Target, the stress-response A/B barrel domain-containing protein from Rhodotorula (possibly one domain of it): MPPVYRVILVQYKADLDSEAKERIARGYLALAEQCKRDGQSYFTVGGGANISQEGLSGTTEQAFVVTFPSREDLDYFIRHDPVRAKYKEQIMPSFEELRVADFEENVFG
Starting binder, a nanobody: QVQLQESGGGLVQPGGSLRLSCAASGTDVGINPMGWYRQAPGKERELVASIALEDLKNYAESVEGRFTISRDNVKNTLYLQMNSLKPEDTAMYYCRDYFTDSWGQGTQVTVSS

This is the structural model for those sequences.
């Protein structure tokens, strides 16, 4: 089974300062240790500030990549994980725009 | 310079209680995402409890209902109240600040008769 990725591109509301943006990001990274499925961690996550230099990023300020072993784990993350759901509810008001793509590794069709 | 100093560990009988403290300097415990971890001999370090934005709290299944995470913004201190302690709670307990990616030195909790 190929791994599954979620890519998240973030633009924050204009009134958030840089420390607030970083605090939200660090809390998101911590979900990899806080979220459990059947008592075990089931995804990894990395992220960072957008450092692109080719003018192709639009308004993206930060990006994250979440890696799941399976589609079933991604579905659990989206629909059933209570820790992720609570955190998402807390941080959603801070975003001006989110863009998300979910895909299986090397599957284009 | 961030410093996290745990205290409040000790020897306690099963069913007993302890309150761990994590005093901080150079960081703001009141607003940063924070956590308590533990490591028993021969085991991996594991998350016990965490606290995030607006006091959103999460607990490991093994401690839920028995442990409570909290913080005091005036004293800049994170707490872990541990009730109904069991021998399997024996471990070195660590405080973590996720914002600064900092750890304390740990405090030992030993639960035995």
């Amino acid at each position: 089974m190929p791994p599954v990725y979620r890519v998240i591109l973030v633009q924050y509301k204009a009134d958030l300062d840089s420390e607030a943006k970083e605090r939200i990001a660090r809390g998101y990274l911590a979900l990899a240790e806080q979220c459990k499925r059947d008592g075990q961690s089931y995804f990894t996550v990395g992220g960072g500030a957008n450092i692109s230099q080719e003018g192709l990023s639009g308004t993206t300020e930060q990006a994250f990549v979440v890696t799941f072993p399976s589609r079933e784990d991604l579905d659990y993350f989206i629909r059933h994980d209570p820790v992720r759901a609570k955190y998402k509810e807390q941080i959603m008001p801070s975003f001006e725009e989110l863009r998300v793509a979910d895909f299986e590794e090397n599957v284009f069709g | 310079q961030v410093q996290l100093q745990e205290s409040g560990g000790g020897l306690v009988q099963p069913g007993g209680s302890l309150r761990l403290s994590c005093a901080a300097s150079g960081t703001d415990v009141g607003i940063n995402p924070m956590g308590w971890y533990r490591q028993a001999p021969g085991k991996e370090r594991e998350l016990v409890a965490s606290i995030a934005l607006e006091d959103l709290k999460n607990y490991a299944e093994s401690v839920e209902g028995r442990f409570t995470i909290s913080r005091d913004n005036v004293k800049n201190t994170l707490y872990l109240q541990m009730n109904s302690l069991k021998p399997e709670d024996t471990a070195m307990y660590y405080c973590r600040d996720y914002f600064t990616d900092s750890w304390g030195q740990g405090t030992q909790v030993t639960v035995s008769s």

Residues are numbered sequentially along each chain as shown, not by an antibody scheme. Every structure here is modelled, and every effect on binding is a computed estimate made from those models; nothing is measured.

The site lies on helices of the target. It mixes charge (E22, R23, R26, E33, K86), polar glutamines (Q34, Q90) and less polar surface (A30, V83, Y87, I91). In the starting model, the binder's first loop (CDR1) sits by the target's R23, its second (CDR2) reaches Q34, K86 and Y87, and its third (CDR3) meets E22, R23, A30 and E33. Framework residues Y37 and L47 touch E33 and Q34.

## Mutant 1: S50->T

In CDR2, the binder's S50 hydrogen-bonds to the target's Q34 and rests against it. The mutation S50->T keeps the hydroxyl and adds a methyl group. How does the site respond?

The mutant is predicted to weaken binding by a wide margin, so the starting design remains the current lead. The model does not settle on a placement for T50, so its contacts can't be read. The added bulk may be unwelcome beside Q34.

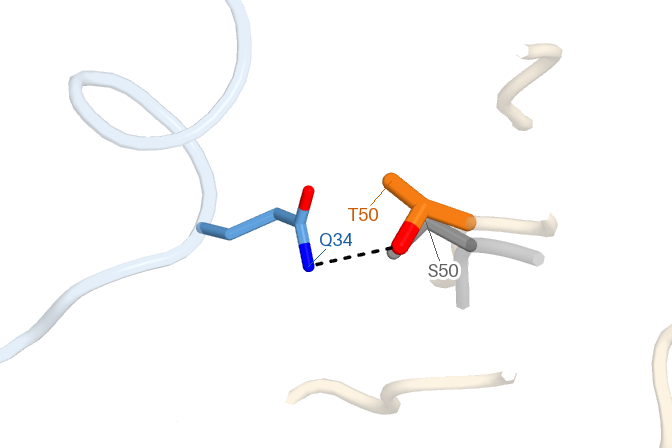
S50->T on the binder beside the target's Q34, with the old side chain in gray, the new one in orange and the target's residue in blue. Dashes in these pictures mark polar contacts in a single prediction; the text follows the consensus of the predictions, so the two can differ.

## Mutant 2: Y98->F + F99->S

Both mutations fall in CDR3. The binder's Y98 lies against the target's A30, and F99 covers E22 and R23. One mutation removes a hydroxyl; the other swaps an aromatic ring for a small polar group. What does the pair do?

Together they are predicted to be severely damaging, and the current lead stays. Neither new residue has a reliable modelled position. Losing the broad nonpolar surface of F99 could contribute, but the pair can't show which mutation matters more.

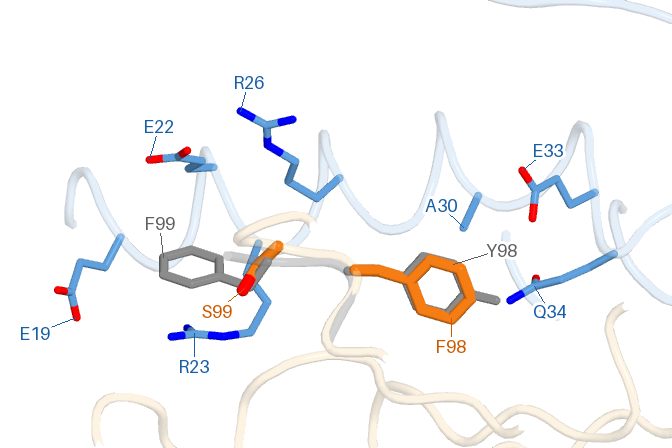
Y98->F and F99->S laid onto the earlier design's pose, near the target's E19, E22, R23, R26, A30, E33 and Q34.

## Mutant 3: L53->I

The binder's L53, in CDR2, touches the target's R23 and Y87. L53->I keeps the size and greasiness but moves the branch point. Does so small a change register?

It does: the mutant is predicted to improve binding and becomes the current lead. I53 keeps its contact with Y87, while the one with R23 is no longer seen. The neighbouring A52 now touches Y87 too. The likely reason is better nonpolar cover of that aromatic residue.

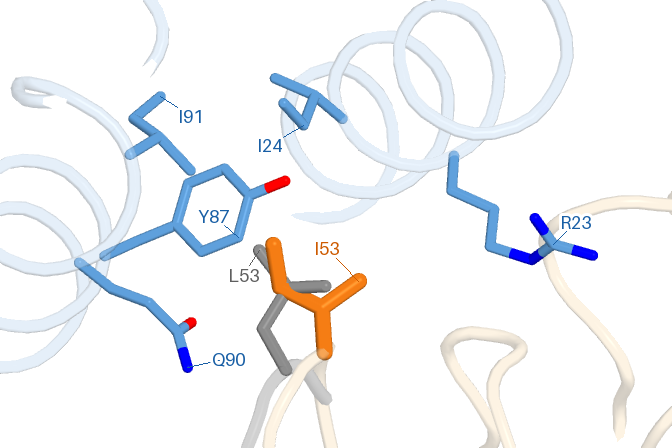
L53->I on the binder, with the target's R23, I24, Y87, Q90 and I91.

## Mutant 4: P33->N

In CDR1, the binder's P33 sits against the target's G27. P33->N replaces a compact nonpolar residue with a polar one. Is polarity acceptable here?

The modelled interaction gets much weaker, and the current lead is kept. N33 has no dependable placement in the model. A polar side chain probably makes a poor substitute for proline's nonpolar contact.

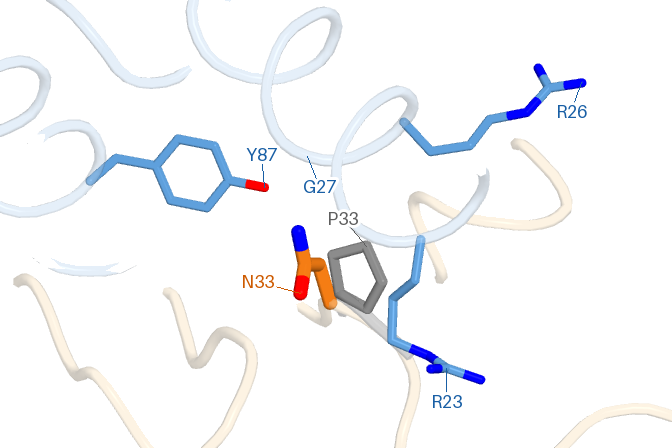
P33->N on the binder, with the target's R23, R26, G27 and Y87.

## Mutant 5: I31->K

The binder's I31, in CDR1, lies against the target's R23. I31->K puts a positive charge near another positive charge. Which way does binding go?

The mutant is predicted to bind more tightly, and it is the new current lead. K31 still lies along R23, despite the matching charges. The contacts don't explain the gain, since repulsion alone would argue against it.

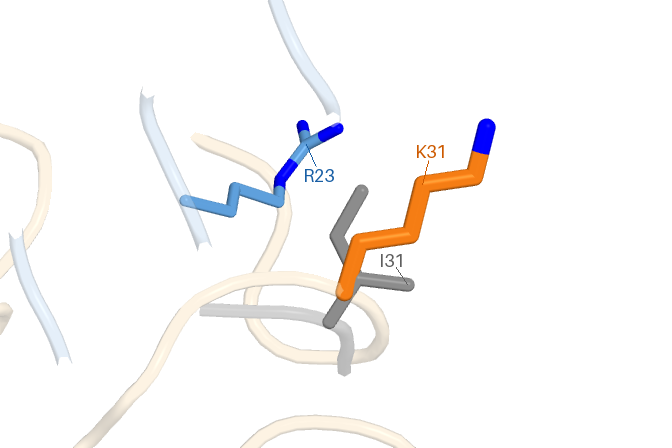
I31->K on the binder beside the target's R23.

## Mutant 6: Y98->S

The binder's Y98 rests on the target's A30. Y98->S keeps a hydroxyl but discards the aromatic ring. Is the hydroxyl enough?

No: this mutation is predicted to impair binding badly, and the current lead is unchanged. The model gives S98 no trustworthy position. As this is a single mutation, the loss belongs to position 98, and the missing ring, with its nonpolar surface, is the likely cause.

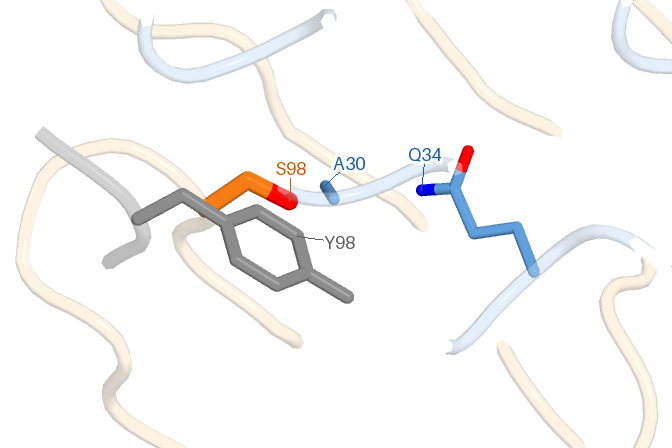
Y98->S on the binder, with the target's A30 and Q34.

## Mutant 7: L56->D

The binder's L56, in CDR2, touches the target's K86, Y87 and Q90. L56->D trades a greasy side chain for a negative charge next to a lysine. What is the net effect?

The mutant is predicted to bind far more weakly, so the current lead holds. Yet D56 gains a salt bridge with K86 and a hydrogen bond to Q90, and the backbone of the binder's K57 hydrogen-bonds to K86. Against that, position 56 loses Y87, P33 loses R23 and I53 loses Q90. The new polar contacts may not repay the lost nonpolar ones.

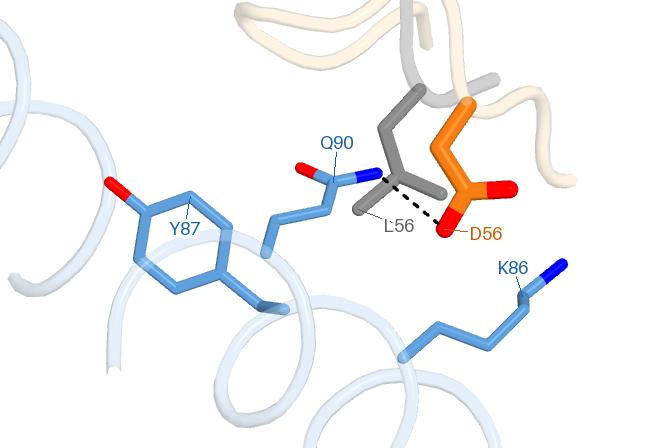
L56->D on the binder, with the target's K86, Y87 and Q90.

## Mutant 8: S50->T

S50->T returns, now on a lead carrying I53 and K31. The binder's S50 still hydrogen-bonds to the target's Q34 and rests against it. Does the new background change the answer?

The mutation is again predicted to weaken binding, though less drastically, and the current lead stays. This time T50 can be placed: it touches Q34 but lacks the hydrogen bond, which probably accounts for the loss.

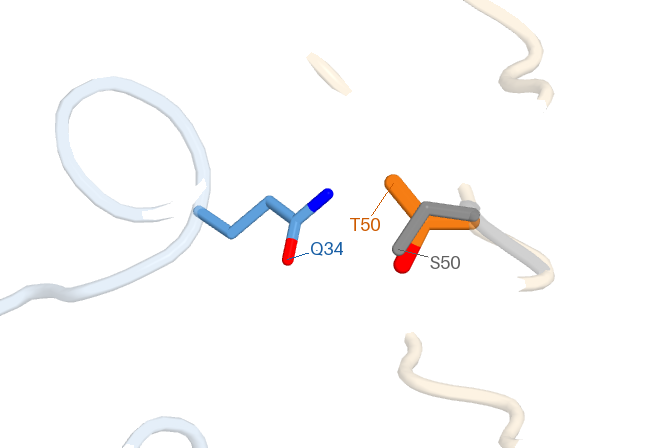
S50->T on the binder beside the target's Q34.

## Mutant 9: S50->P + L56->T

Here the binder's S50, bonded to the target's Q34, becomes proline, while L56, lying over K86, Y87 and Q90, becomes threonine. Can CDR2 absorb both?

The pair is predicted to be highly damaging, and the current lead is retained. Neither P50 nor T56 is placed with any certainty. Proline's side chain can't hydrogen-bond to Q34, and threonine offers less nonpolar surface than leucine, but the two effects can't be separated.

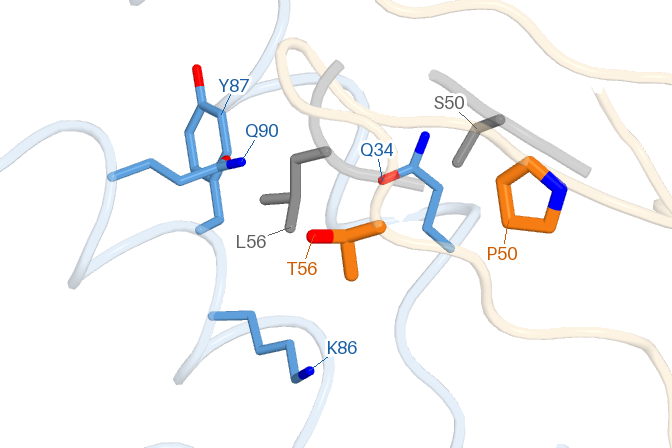
S50->P and L56->T on the binder, with the target's Q34, K86, Y87 and Q90.

## Mutant 10: K31->I + K57->T

K31->I restores the original residue beside the target's R23. K57->T removes a positive charge from a CDR2 residue that only grazes the target's K86. What happens when both charges go?

The modelled interaction gets weaker, and the current lead stays. I31 still touches R23, and the backbone of T57 even gains a hydrogen bond to K86, so the contacts don't explain the drop. Undoing the helpful I31->K may be part of it, but K57->T is not tested alone.

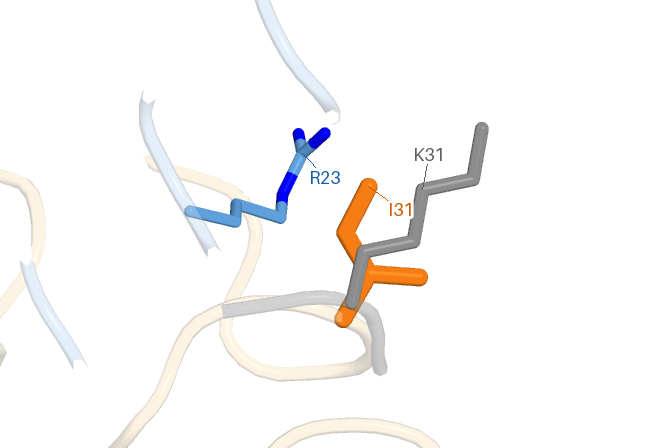
K31->I on the binder beside the target's R23.

## Mutant 11: N32->T + F99->A

The binder's N32, in CDR1, hydrogen-bonds to the target's R23, and F99 covers E22 and R23. Both side chains are exchanged for smaller ones. Does the contact around R23 survive?

The mutant is predicted to bind much more weakly, leaving the current lead in place. Neither new residue has a clear modelled position. Alanine has far less nonpolar surface than phenylalanine, which may contribute, but neither mutation can be blamed alone.

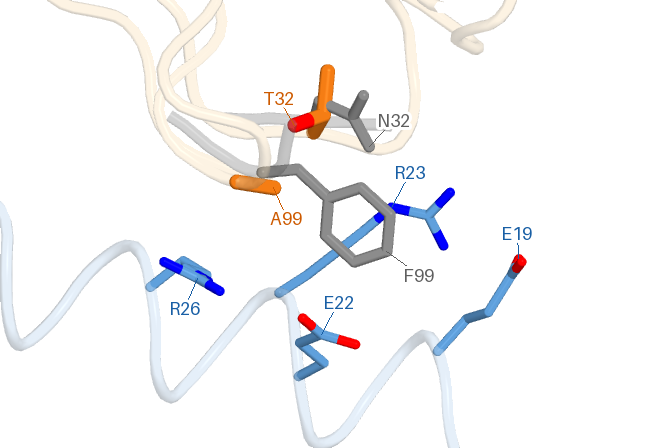
N32->T and F99->A laid onto the earlier design's pose, with the target's E19, E22, R23 and R26.

## Mutant 12: P33->R

In the current lead, the binder's P33 touches the target's R23, R26 and G27. P33->R brings in a long, positively charged side chain. How does it fare?

It is predicted to be strongly damaging, and the current lead is unchanged. R33 can't be placed reliably. A bulky positive group near two target arginines is likely to be repelled, and proline's compact nonpolar contact is lost, as with asparagine.

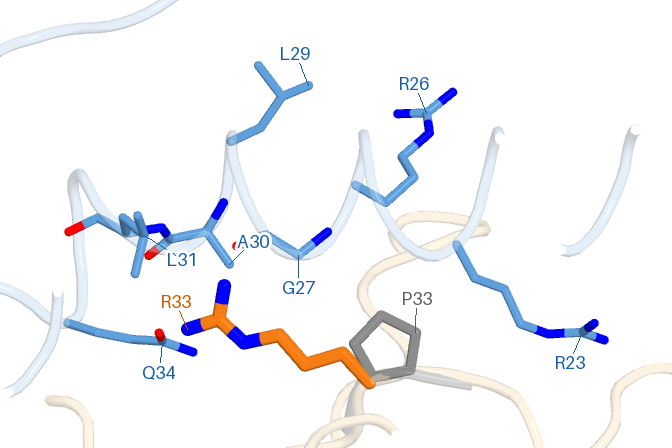
P33->R laid onto the earlier design's pose, with the target's R23, R26, G27, L29, A30, L31 and Q34.

## Mutant 13: A52->L + L56->D

L56->D comes back, this time with A52->L. The binder's A52 touches the target's Y87, and L56 touches K86, Y87 and Q90. Does a larger neighbour alter the result?

The pair is predicted to strengthen binding and becomes the current lead. L52 lies against Y87, I53 touches it as well, and D56 forms a salt bridge with K86. The K57 backbone hydrogen-bonds to K86, and Y98 to Q34. Since D56 beside A52 is damaging, the larger leucine may supply the nonpolar cover that D56 gives up. A52->L alone is untested.

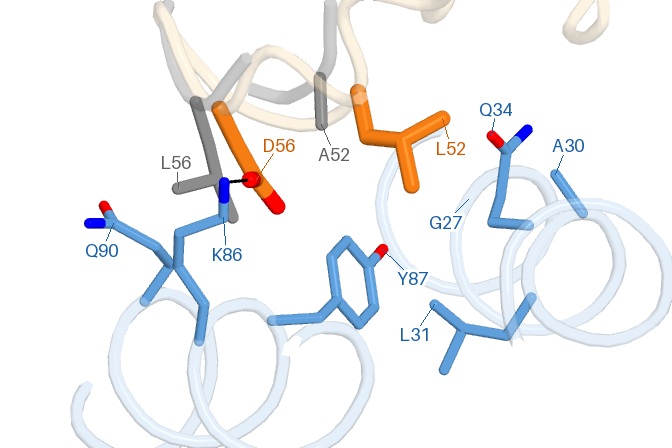
A52->L and L56->D on the binder, with the target's G27, A30, L31, Q34, K86, Y87 and Q90.

## Mutant 14: K31->L

The binder's K31 lies along the target's R23. K31->L removes the charge but keeps a fairly long side chain. Does the charge matter?

Apparently little: the mutation is predicted to be tolerated, with binding about the same, and the current lead stays. L31 still touches R23. The nonpolar part of the side chain may do most of the work.

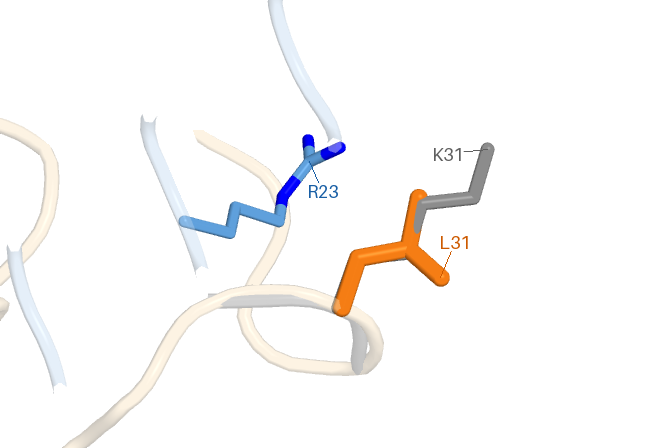
K31->L on the binder beside the target's R23.

## Mutant 15: S50->E

The binder's S50 hydrogen-bonds to the target's Q34. S50->E provides a longer, negatively charged side chain that can also hydrogen-bond. Is that a fair exchange?

Binding is predicted to weaken greatly, so the current lead remains. E50 has no well-defined position. Its size and charge probably suit this spot poorly, in keeping with the trouble even threonine causes.

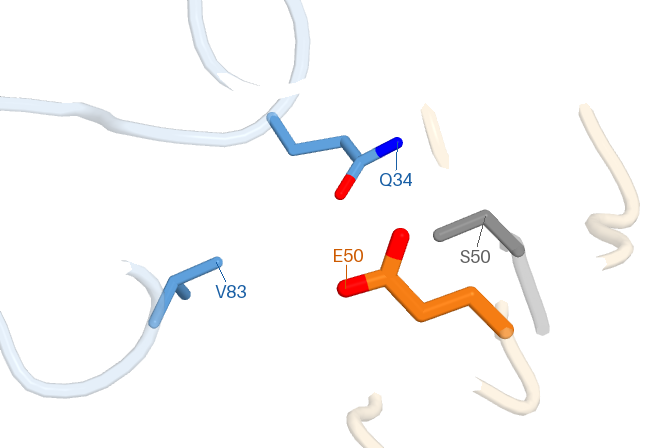
S50->E on the binder, with the target's Q34 and V83.

## Mutant 16: E54->G + F99->V

The binder's E54, in CDR2, has no lasting contact with the target, while F99 touches E19, E22 and R23. One mutation removes a charge; the other shrinks a nonpolar side chain. What does the combination do?

It is predicted to be advantageous, and it becomes the current lead. G54 still makes no lasting contact. V99 touches E22, R23 and R26, and the binder's D28 gains a salt bridge with R23. That charge pairing may help, but the gain can't be assigned to either mutation.

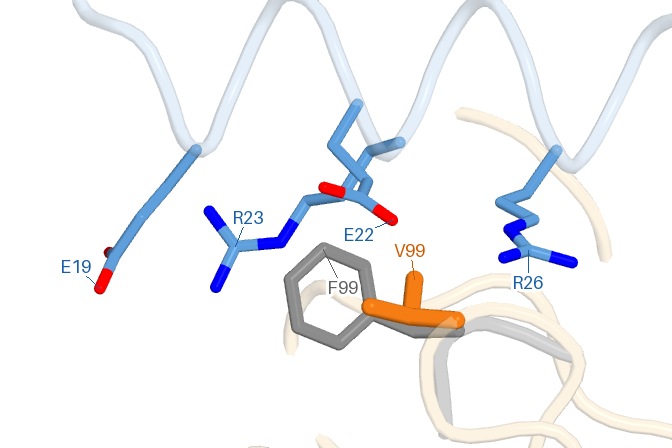
F99->V on the binder, with the target's E19, E22, R23 and R26.

## Mutant 17: N32->E

The binder's N32 hydrogen-bonds to the target's R23. N32->E offers that arginine a negative charge. Does opposite charge win here?

It doesn't: the mutant is predicted to impair binding severely, and the current lead is kept. E32 lacks a credible modelled position, so the contacts can't explain why. The longer side chain may simply fit less well.

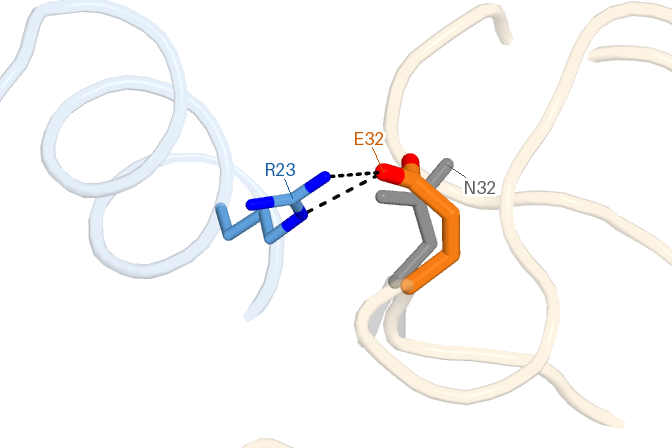
N32->E on the binder beside the target's R23.

## Mutant 18: N58->Y

The binder's N58, in CDR2, touches the target's V83 and hydrogen-bonds to K86. N58->Y adds a large aromatic ring. Does more surface pay?

The modelled interaction becomes much weaker, and the current lead stands. Y58 still touches V83, but its hydrogen bond to K86 is gone, as is the one from the K57 backbone. Those lost polar contacts are the likely cost.

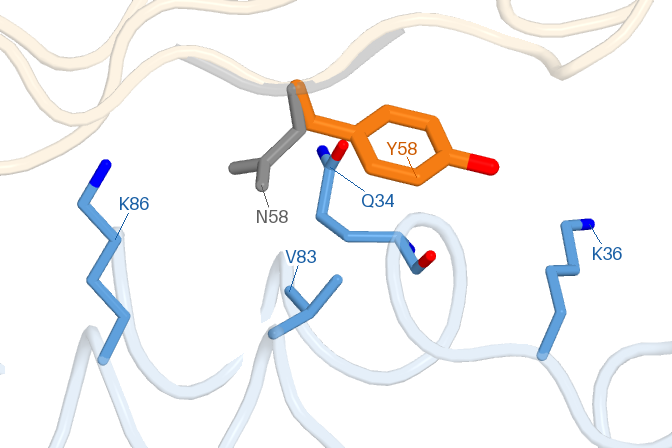
N58->Y on the binder, with the target's Q34, K36, V83 and K86.

## What this target wants

The lead after mutant 16 is the overall best, and it is predicted to bind far more tightly than the start. It carries I31->K, A52->L, L53->I, E54->G, L56->D and F99->V.
Final design: QVQLQESGGGLVQPGGSLRLSCAASGTDVGKNPMGWYRQAPGKERELVASILIGDDKNYAESVEGRFTISRDNVKNTLYLQMNSLKPEDTAMYYCRDYVTDSWGQGTQVTVSS

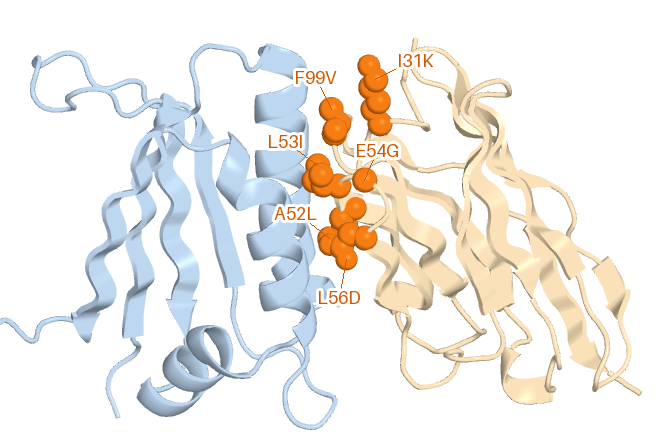
The whole final complex, with the target in pale blue, the binder in pale orange and the side chains that differ from the start as orange spheres.

Around the target's R23, the predictions favor asparagine at binder position 32 and a compact, nonpolar proline at 33; glutamate at 32 and asparagine or arginine at 33 are all damaging. Position 31 accepts lysine or leucine about equally, so a charge isn't essential there.

Facing Q34, position 50 wants a small serine that can hydrogen-bond; threonine and glutamate both fail there, and proline fails in a pair. Over Y87, nonpolar side chains suit positions 52 and 53, with isoleucine preferred to leucine at 53. Aspartate at 56 can pair with K86, but is favored only with leucine at 52. Asparagine at 58 is worth keeping for its polar contact with K86.

In CDR3, tyrosine at 98 should keep its ring. Position 99 appears to want a nonpolar side chain with some bulk: valine appears in a favorable pair, serine and alanine only in damaging ones, so this lesson is less certain. Y37, L47 and R96 are never varied, but their modelled contacts with E33 and Q34 are a reason to keep them.

Above all, the predictions warn against adding charge or bulk for its own sake, and against gaining a polar contact at the cost of nonpolar cover.